Side-chain requirements for a minibinder against a Bacillales secreted repeat protein

A polar, highly charged protein surface is already well solvated, so a binder must compensate for the water it displaces. The site considered here, on the secreted repeat protein with Y-X4-D motif from Bacillales, poses this problem: it consists mostly of loops, with lysines interspersed among acidic residues and few hydrophobic side chains. No binder described here has been made or assayed; all structures and binding effects are predictions.

Target sequence, possibly a single domain of the protein: MTLYYFTKDEEGKSNCSDKCLENWPAFTAQDFEVPEGFNKDNFGTITREDTGEEQVTYKGYPLYYFVKDKAKGDVNGQGVKDVWYIVNTETTFE

Starting minibinder, 91 residues: GSSAYFNAWFFLDKKTGKYAVSAMYERDDEEFFPADAYILTDKQAKELAKLFKANDPKKFVALIKKYAKNAKKISFAKAKKLKRVRYKKKR

In silico complex, binder last:
């Protein structure tokens, strides 16, 4: 399933909680596998203060799913509200 | 529903004494969700901070929309390089 980042997050910190999290569930570490083409060294985890779950990060930034993506390859979250974007191997946070 | 999300970001530009301010508010079909930040005066930012601390999103959104009409914008990426001033929101 497609992974997204939130432009208002910070390195090591998710600012998406409550209603935001209902629409953009955290990508948790439980069944994490490095996506094809990615360098595993760019991934890490953070512990969410609100849920206690371990959320996967890419280059330090938290990753999410989108609830309206129903099938593998869906990208319905790209550009939503101008603050949600797909993570790919070229994604940077500067 | 009863589920809501309200957050605000205050970034102080120590060189000018002005703030870059952004917010996110979502409840049911109501939303205020600017991608960027607004460059506001110290006075304007402190009034918004008071409403954020009071956990009053409706007044906060009304006030920041009023200030935004004449405010310059700065991208959120650039605003994040400034000093974030964090306020504790009441429950």
């Amino acid at each position: 399933m497609t992974l997204y980042y939130f432009t208002k997050d910070e390195e090591g910190k998710s600012n998406c909680s409550d209603k935001c999290l209902e629409n953009w569930p955290a990508f948790t570490a439980q069944d994490f596998e490095v996506p094809e083409g990615f360098n595993k060294d760019n991934f890490g985890t953070i512990t969410r203060e609100d849920t206690g779950e371990e959320q996967v990060t890419y280059k330090g930034y938290p990753l999410y799913y989108f609830v309206k993506d129903k099938a593998k390859g869906d990208v319905n979250g790209q550009g939503v509200k101008d603050v949600w974007y797909i993570v790919n191997t070229e994604t940077t946070f500067e | 529903g009863s589920s809501a999300y309200f957050n605000a970001w205050f970034f102080l530009d120590k060189k000018t004494g002005k703030y870059a301010v952004s917010a996110m508010y979502e409840r049911d079909d109501e939303e205020f969700f600017p991608a960027d930040a607004y460059i506001l005066t110290d006075k304007q930012a402190k009034e918004l901070a008071k409403l954020f601390k009071a956990n009053d999103p409706k007044k906060f959104v009304a006030l920041i929309k009023k200030y935004a009409k004449n405010a310059k914008k700065i991208s959120f990426a650039k605003a994040k390089k400034l000093k974030r001033v964090r306020y504790k929101k009441k429950r």

Each step applies one or two mutations to the template, meaning the best design so far. All mutations are in the binder.

Step 1. The mutation p.Ala4Leu enlarges a loop residue near the binder's N terminus. The starting design has no reliable placement on the target, so no contacts can be assigned to Ala4. The variant is predicted to bind better and becomes the template. Leu4 only grazes target Asp18 and Lys19, and such marginal contact does not readily explain the gain.

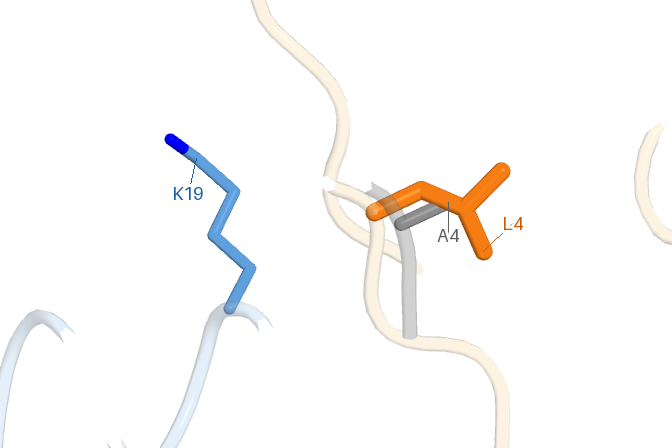
Binder p.Ala4Leu beside target Lys19, with the old side chain in gray, the new one in orange and the target in blue. Throughout, dashed lines are the polar contacts of just the one model drawn; the discussion ignores those that don't recur across predictions.

Step 2. The mutation p.Ala35Leu alters a binder loop residue that rests against target Asp82. Relative to the template, it weakens the predicted association and is discarded. The variant has no well-defined binding position. A methyl group may fit beside Asp82 where a branched side chain lacks room.

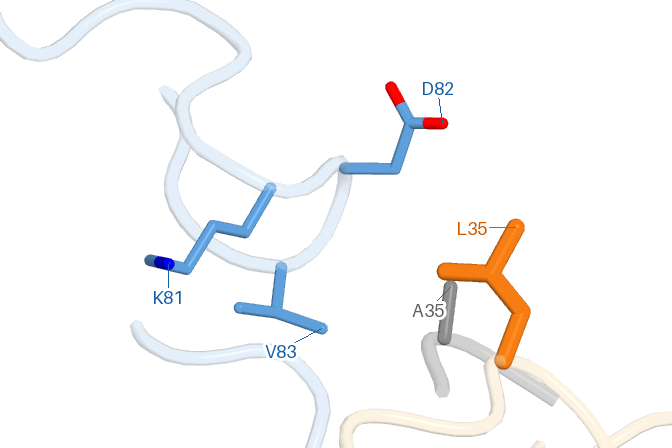
Binder p.Ala35Leu with target Lys81, Asp82 and Val83.

Step 3. The mutations p.Leu4Glu and p.Asn7Asp add two carboxylates. Binder Leu4 lightly contacts target Asp18 and Lys19, while Asn7, in the binder's first strand, grazes target Asn15. The computed effect on binding is strongly unfavorable, and the template stands. No reliable complex is obtained. Burying new charge could be costly, but this step cannot assign the loss to either mutation.

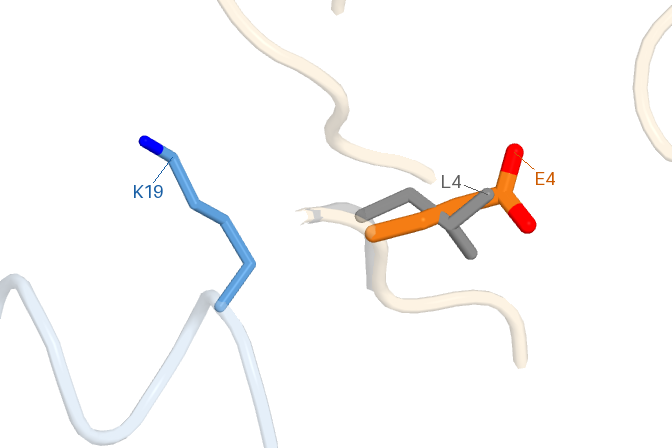
Binder p.Leu4Glu with target Lys19.

Step 4. The mutation p.Arg86Trp lies in the binder's fifth strand, where the arginine forms a salt bridge with target Glu10 and lies against the similarly charged target Lys13. Relative to the template, the change is predicted to disfavor complex formation, so Arg86 stays. The variant cannot be placed with confidence. Losing the salt bridge probably outweighs any relief of repulsion from Lys13.

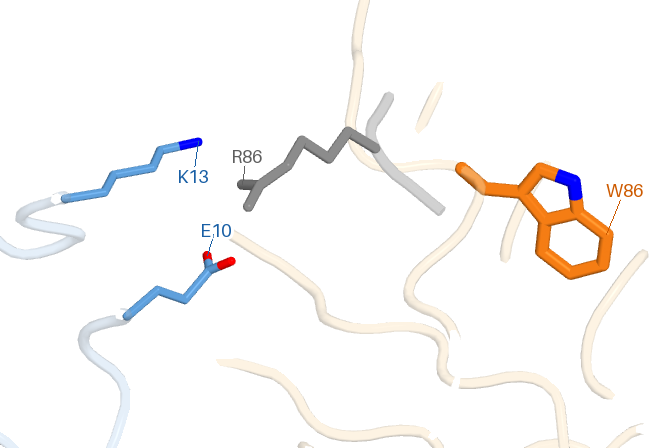
Binder p.Arg86Trp with target Glu10 and Lys13.

Step 5. The mutation p.Tyr5Phe removes a hydroxyl from the first strand. Binder Tyr5 hydrogen-bonds to the backbone of target Asn15 and packs against target Lys19 and Cys20. The variant underperforms the template in predicted binding and is dropped. Its position on the target is uncertain. Because phenylalanine preserves the ring, the missing hydrogen bond is the likely cause.

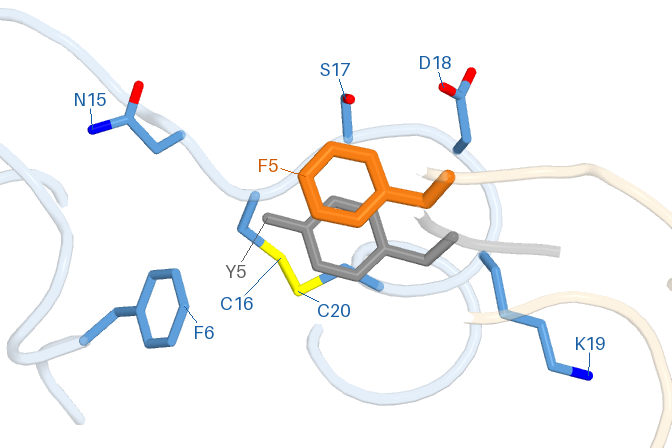
Binder p.Tyr5Phe among target residues including Asn15, Lys19 and Cys20.

Step 6. The mutation p.Ala35Pro places a cyclic residue at the loop position that contacts target Asp82. Its effect on predicted binding, judged against the template, is a reduction, and alanine is retained. No dependable interface emerges. Proline adds bulk and restricts the backbone, either of which could disturb the loop's approach to the target.

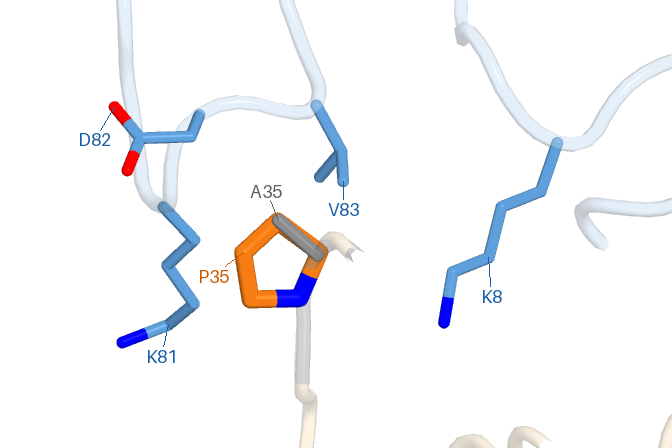
Binder p.Ala35Pro with target Lys8, Lys81, Asp82 and Val83.

Step 7. The mutation p.Ala23Gln lengthens a second-strand residue whose backbone hydrogen-bonds to target Lys8. The variant is predicted to bind far worse than the template and is discarded. It adopts no reliable binding position. The original contact does not involve the side chain, so the effect may be indirect, with glutamine disturbing the binder's own packing around this strand.

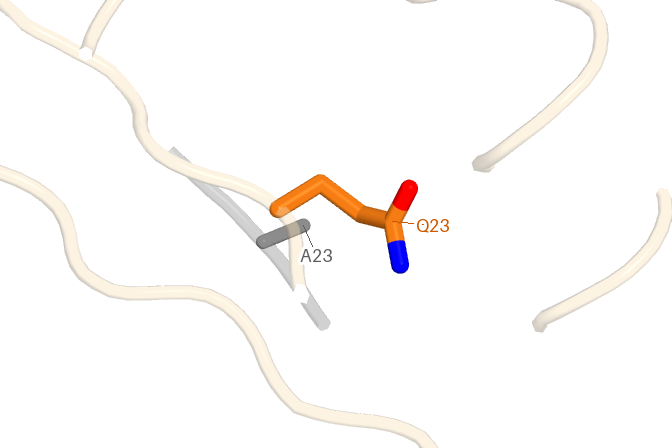
Binder p.Ala23Gln laid onto the template's pose, with no target residue near enough to draw.

Step 8. The mutation p.Met24Tyr changes the next residue of that strand, which lies against target Phe6 and Lys8. Relative to the template, it greatly weakens the modelled association, and Met24 stays. Contacts for the tyrosine cannot be established. Flexible methionine can plausibly conform to the phenyl ring and the lysine's aliphatic stem in a way that a broad, rigid ring cannot.

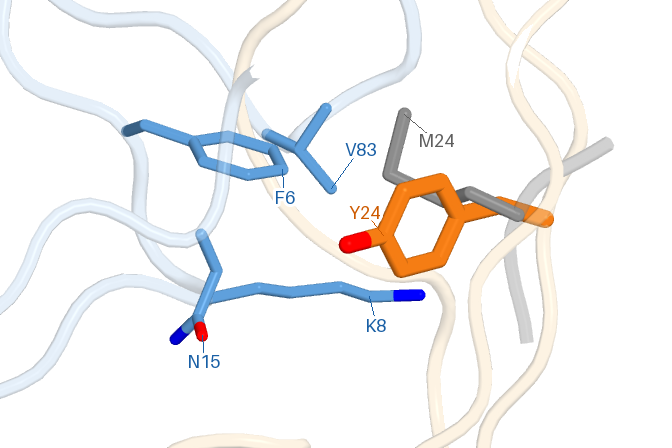
Binder p.Met24Tyr laid onto the template's pose, with target Phe6, Lys8, Asn15 and Val83.

Step 9. The mutation p.Ala35Glu introduces a carboxylate where the binder's loop meets target Asp82. Its computed effect on binding is strongly unfavorable, leaving the template unchanged. The complex is no longer well defined. Repulsion from Asp82, added to greater size, may explain why glutamate fares worse than leucine or proline.

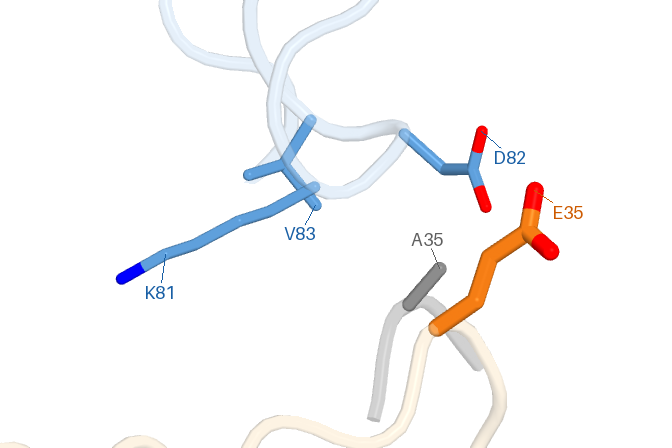
Binder p.Ala35Glu with target Lys81, Asp82 and Val83.

Step 10. The mutations p.Trp9Asn and p.Met24Val are applied together. Trp9, in the binder's first strand, packs against target Lys8 and Asn15 and hydrogen-bonds to the Lys8 backbone; binder Met24 contacts target Phe6 and Lys8. Relative to the template, the pair is predicted to strongly disfavor complex formation and is dropped. No reliable placement is found. Two smaller side chains probably leave Lys8 poorly covered, although their separate contributions are unknown.

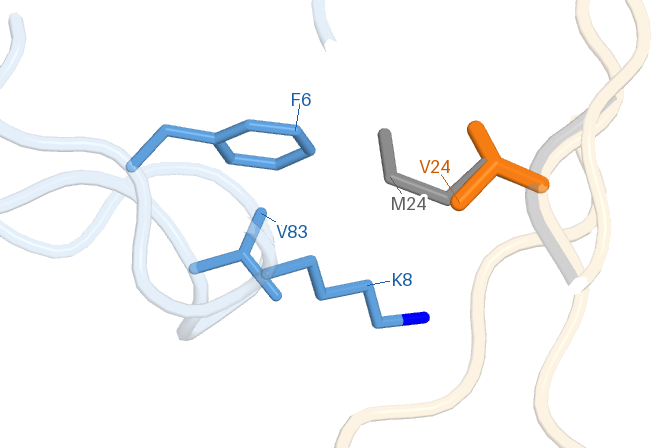
Binder p.Met24Val laid onto the template's pose, with target Phe6, Lys8 and Val83.

Step 11. The mutation p.Tyr5Trp exchanges the aromatic residue that lies on target Lys19 and Cys20 and bonds to the target's Asn15 backbone. In predicted binding the variant underperforms the template, so tyrosine remains. Its interface is unresolved. Both phenylalanine and tryptophan lack the phenolic hydroxyl, which suggests that this position needs a precisely placed hydrogen bond as well as a ring.

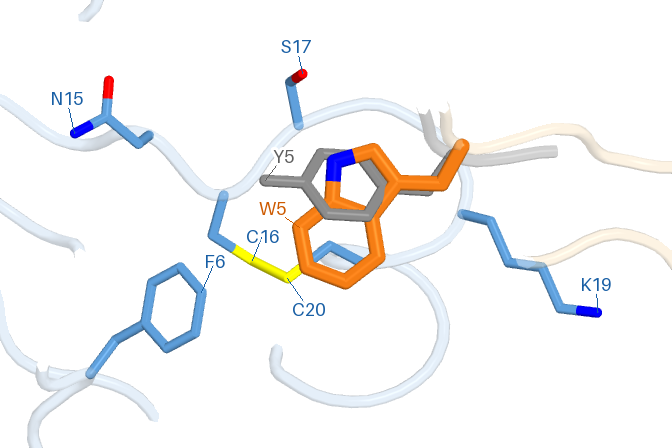
Binder p.Tyr5Trp among target residues including Asn15, Lys19 and Cys20.

Step 12. The mutations p.Leu4Glu and p.Phe33Glu replace two hydrophobic residues. Binder Leu4 brushes target Asp18 and Lys19, and Phe33, in the binder's third strand, rests on target Lys81. The effect on predicted binding, judged against the template, is a large improvement, and both mutations are carried forward. Glu4 forms a backbone-to-backbone hydrogen bond with Lys19, while Glu33 keeps the packing on Lys81 and adds a salt bridge to it. Elsewhere, binder Trp9 gains contact with target Phe6, and binder Arg84 hydrogen-bonds to target Asn15. The binder loses a hydrogen bond from its Ser3 to target Glu22 and a salt bridge from its Glu31 to target Lys81. Better pairing with the two lysines is a plausible explanation, but neither mutation is isolated. Since Glu4 is accommodated here, the loss in step 3 may stem from p.Asn7Asp or from that particular combination.

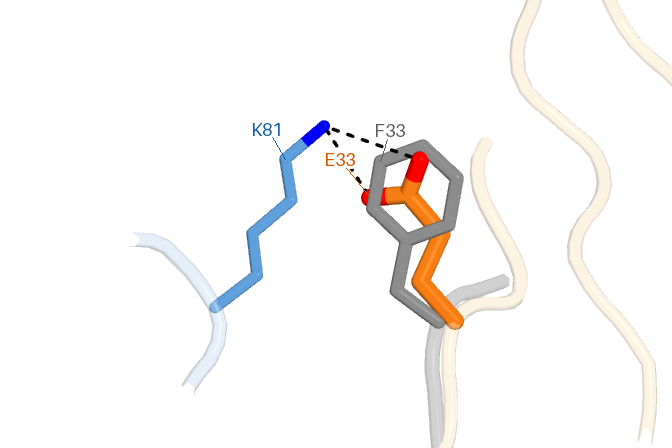
Binder p.Phe33Glu with target Lys81.

Step 13. The mutation p.Ala35Tyr puts an aromatic ring at the loop position adjoining target Asp82. The variant is predicted to bind far worse than the template and is discarded. It has no settled position on the target. Four chemically different replacements for Ala35 have now lowered predicted binding, and all are larger than alanine, which points to limited space.

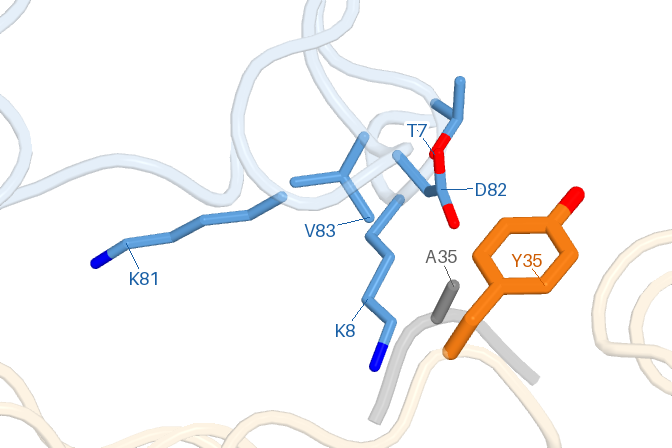
Binder p.Ala35Tyr with target Thr7, Lys8, Lys81, Asp82 and Val83.

Step 14. The mutation p.Lys80Glu reverses a charge in the binder's third helix, where the lysine hydrogen-bonds to the backbone of target Asp9. Relative to the template, it greatly weakens the computed association, and Lys80 is kept. No dependable complex results. Glutamate cannot donate the same hydrogen bond and is probably repelled by target Asp9 and Glu10.

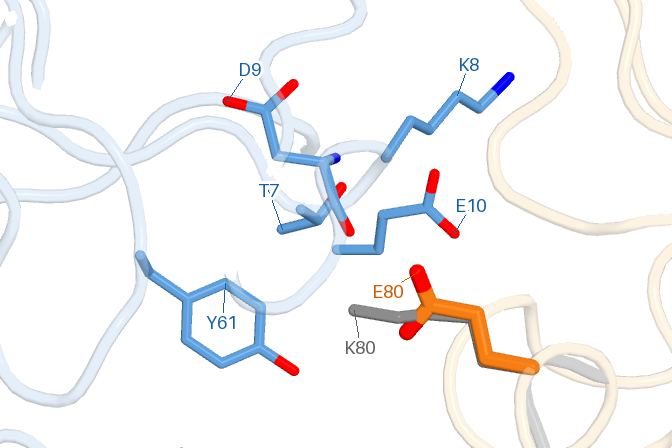
Binder p.Lys80Glu laid onto the template's pose, with target Thr7, Lys8, Asp9, Glu10 and Tyr61.

Step 15. The mutation p.Pro34Leu changes a third-strand residue whose backbone hydrogen-bonds to target Lys8. Its predicted effect on binding is favorable, and the variant becomes the template. Leu34 keeps the backbone bond without adding a target contact of its own, while binder Met24 now also reaches target Val83. The benefit may therefore be indirect, with the removal of proline allowing a more regular strand and closer packing nearby.

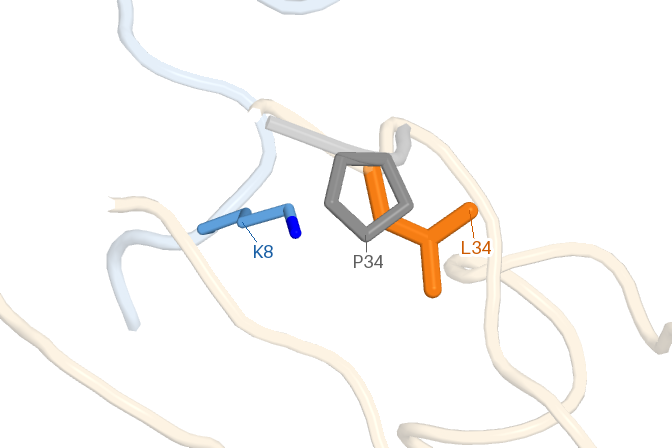
Binder p.Pro34Leu with target Lys8.

Step 16. The mutations p.Asn7Glu and p.Asp42Glu are combined. In the current template, binder Asn7 hydrogen-bonds to the backbone of target Asn15, and Asp42, in the binder's first helix, has no persistent target contact. The pair is predicted to leave complex formation essentially unaffected, and the template stands. Glu7 only grazes Asn15, and Glu42 remains unengaged. Binder Ser2 loses its packing on target Asp18 and its backbone hydrogen bond to target Glu22, and binder Met24 loses contact with target Val83. These interactions appear to contribute little, or their loss is offset.

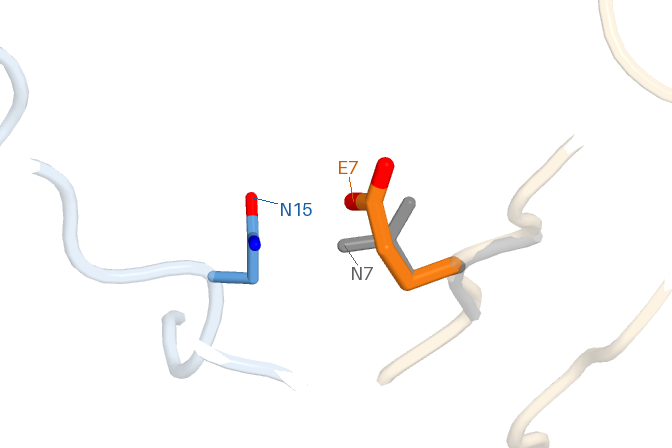
Binder p.Asn7Glu with target Asn15.

Step 17. The mutation p.Asp42Glu, applied alone, lengthens the first-helix residue that lacks a stable target contact. In predicted binding the variant performs like the template and is not adopted. Glu42 also finds no lasting partner on the target, and binder Arg86 no longer sits close to the positive charge of target Lys13. The result is consistent with a conservative change outside the interface.

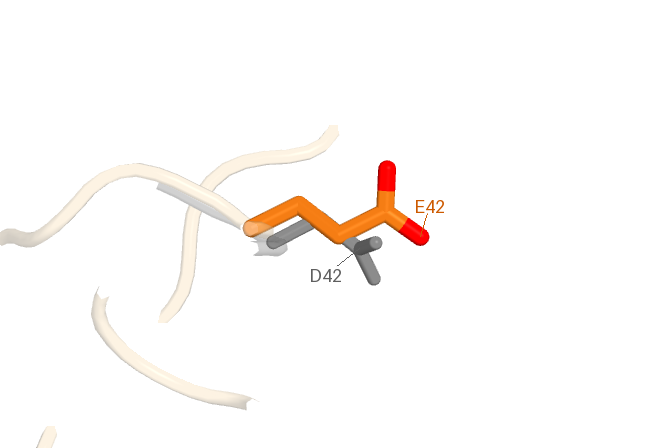
Binder p.Asp42Glu, with no target residue near enough to draw.

Step 18. The mutation p.Ile74Val shortens a binder loop residue that makes no consistent contact with the target. Its effect on predicted binding, judged against the template, is about neutral, and Ile74 stays. Valine likewise does not engage the target, and the binder presumably tolerates the loss of one carbon here.

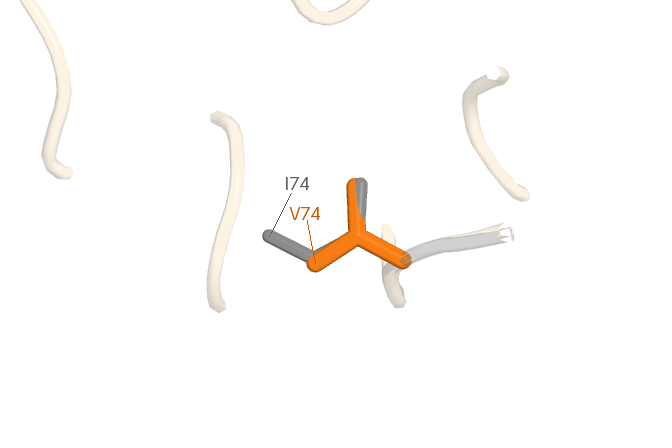
Binder p.Ile74Val, with no target residue near enough to draw.

Step 19. The mutation p.Asn7Glu, applied alone, replaces the first-strand amide that bonds to the backbone of target Asn15. The variant is predicted to bind about as well as the template, which is retained. Glu7 touches Asn15 only lightly, and binder Met24 again loses contact with target Val83. The Asn7 hydrogen bond thus seems dispensable, and the Val83 contact is unlikely to explain step 15 by itself.

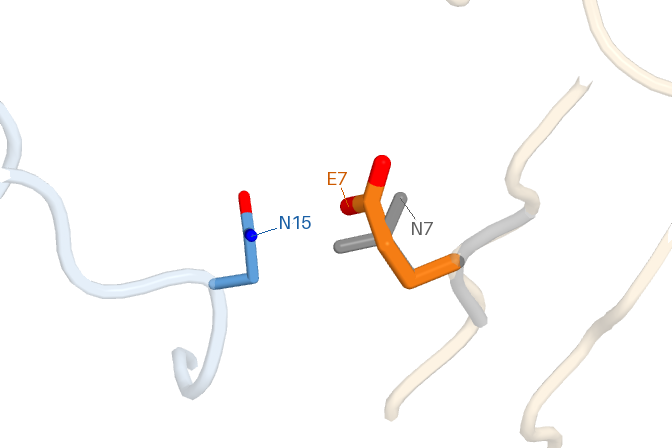
Binder p.Asn7Glu beside target Asn15.

The best design overall is the template established in step 15. It differs from the start by p.Ala4Glu (by way of leucine), p.Phe33Glu and p.Pro34Leu. It is predicted to bind far better than the starting design, and its interface is modelled with confidence.

Final sequence: GSSEYFNAWFFLDKKTGKYAVSAMYERDDEEFELADAYILTDKQAKELAKLFKANDPKKFVALIKKYAKNAKKISFAKAKKLKRVRYKKKR

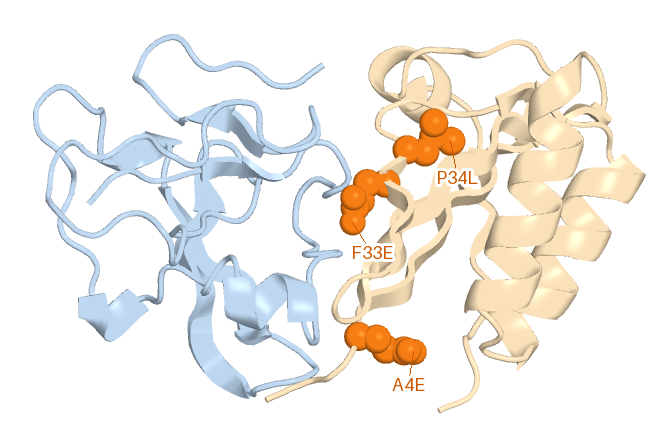
The whole final complex, with the target in pale blue, the binder in pale orange and the side chains that differ from the start as orange spheres.

The predictions favor a binder that combines close packing with hydrogen bonds to the target's exposed backbone. Binder position 5 prefers tyrosine, which bonds to the backbone of target Asn15 and covers target Cys16, Lys19 and Cys20. Binder Trp9 and the flexible Met24 both pack against target Phe6 and Lys8, although Trp9 is never varied alone. Target Lys8 is a focal point, also engaged by binder Ser22, Phe76 and the backbone of position 34, where leucine is preferred to proline.

Around this core, the predictions favor charges matched to their local partners. Binder Glu26 and Glu33 pair with target Lys81, whereas the target's acidic loop suits basic residues: binder Lys80 bonds to the backbone of target Asp9, and binder Arg84 and Arg86 pair with target Glu10. Binder Glu4 holds target Lys19 through the backbone, and its benefit is seen only together with Glu33.

The changes to avoid, on these predictions, are enlarging binder Ala23 or Ala35, replacing Tyr5 with phenylalanine or tryptophan, placing tyrosine at position 24, shrinking Trp9 and Met24 together, combining Glu4 with Asp7, and exchanging Lys80 for an acid or Arg86 for tryptophan. Glutamate at binder position 7 or 42 and valine at position 74 are tolerated but offer no predicted gain in binding.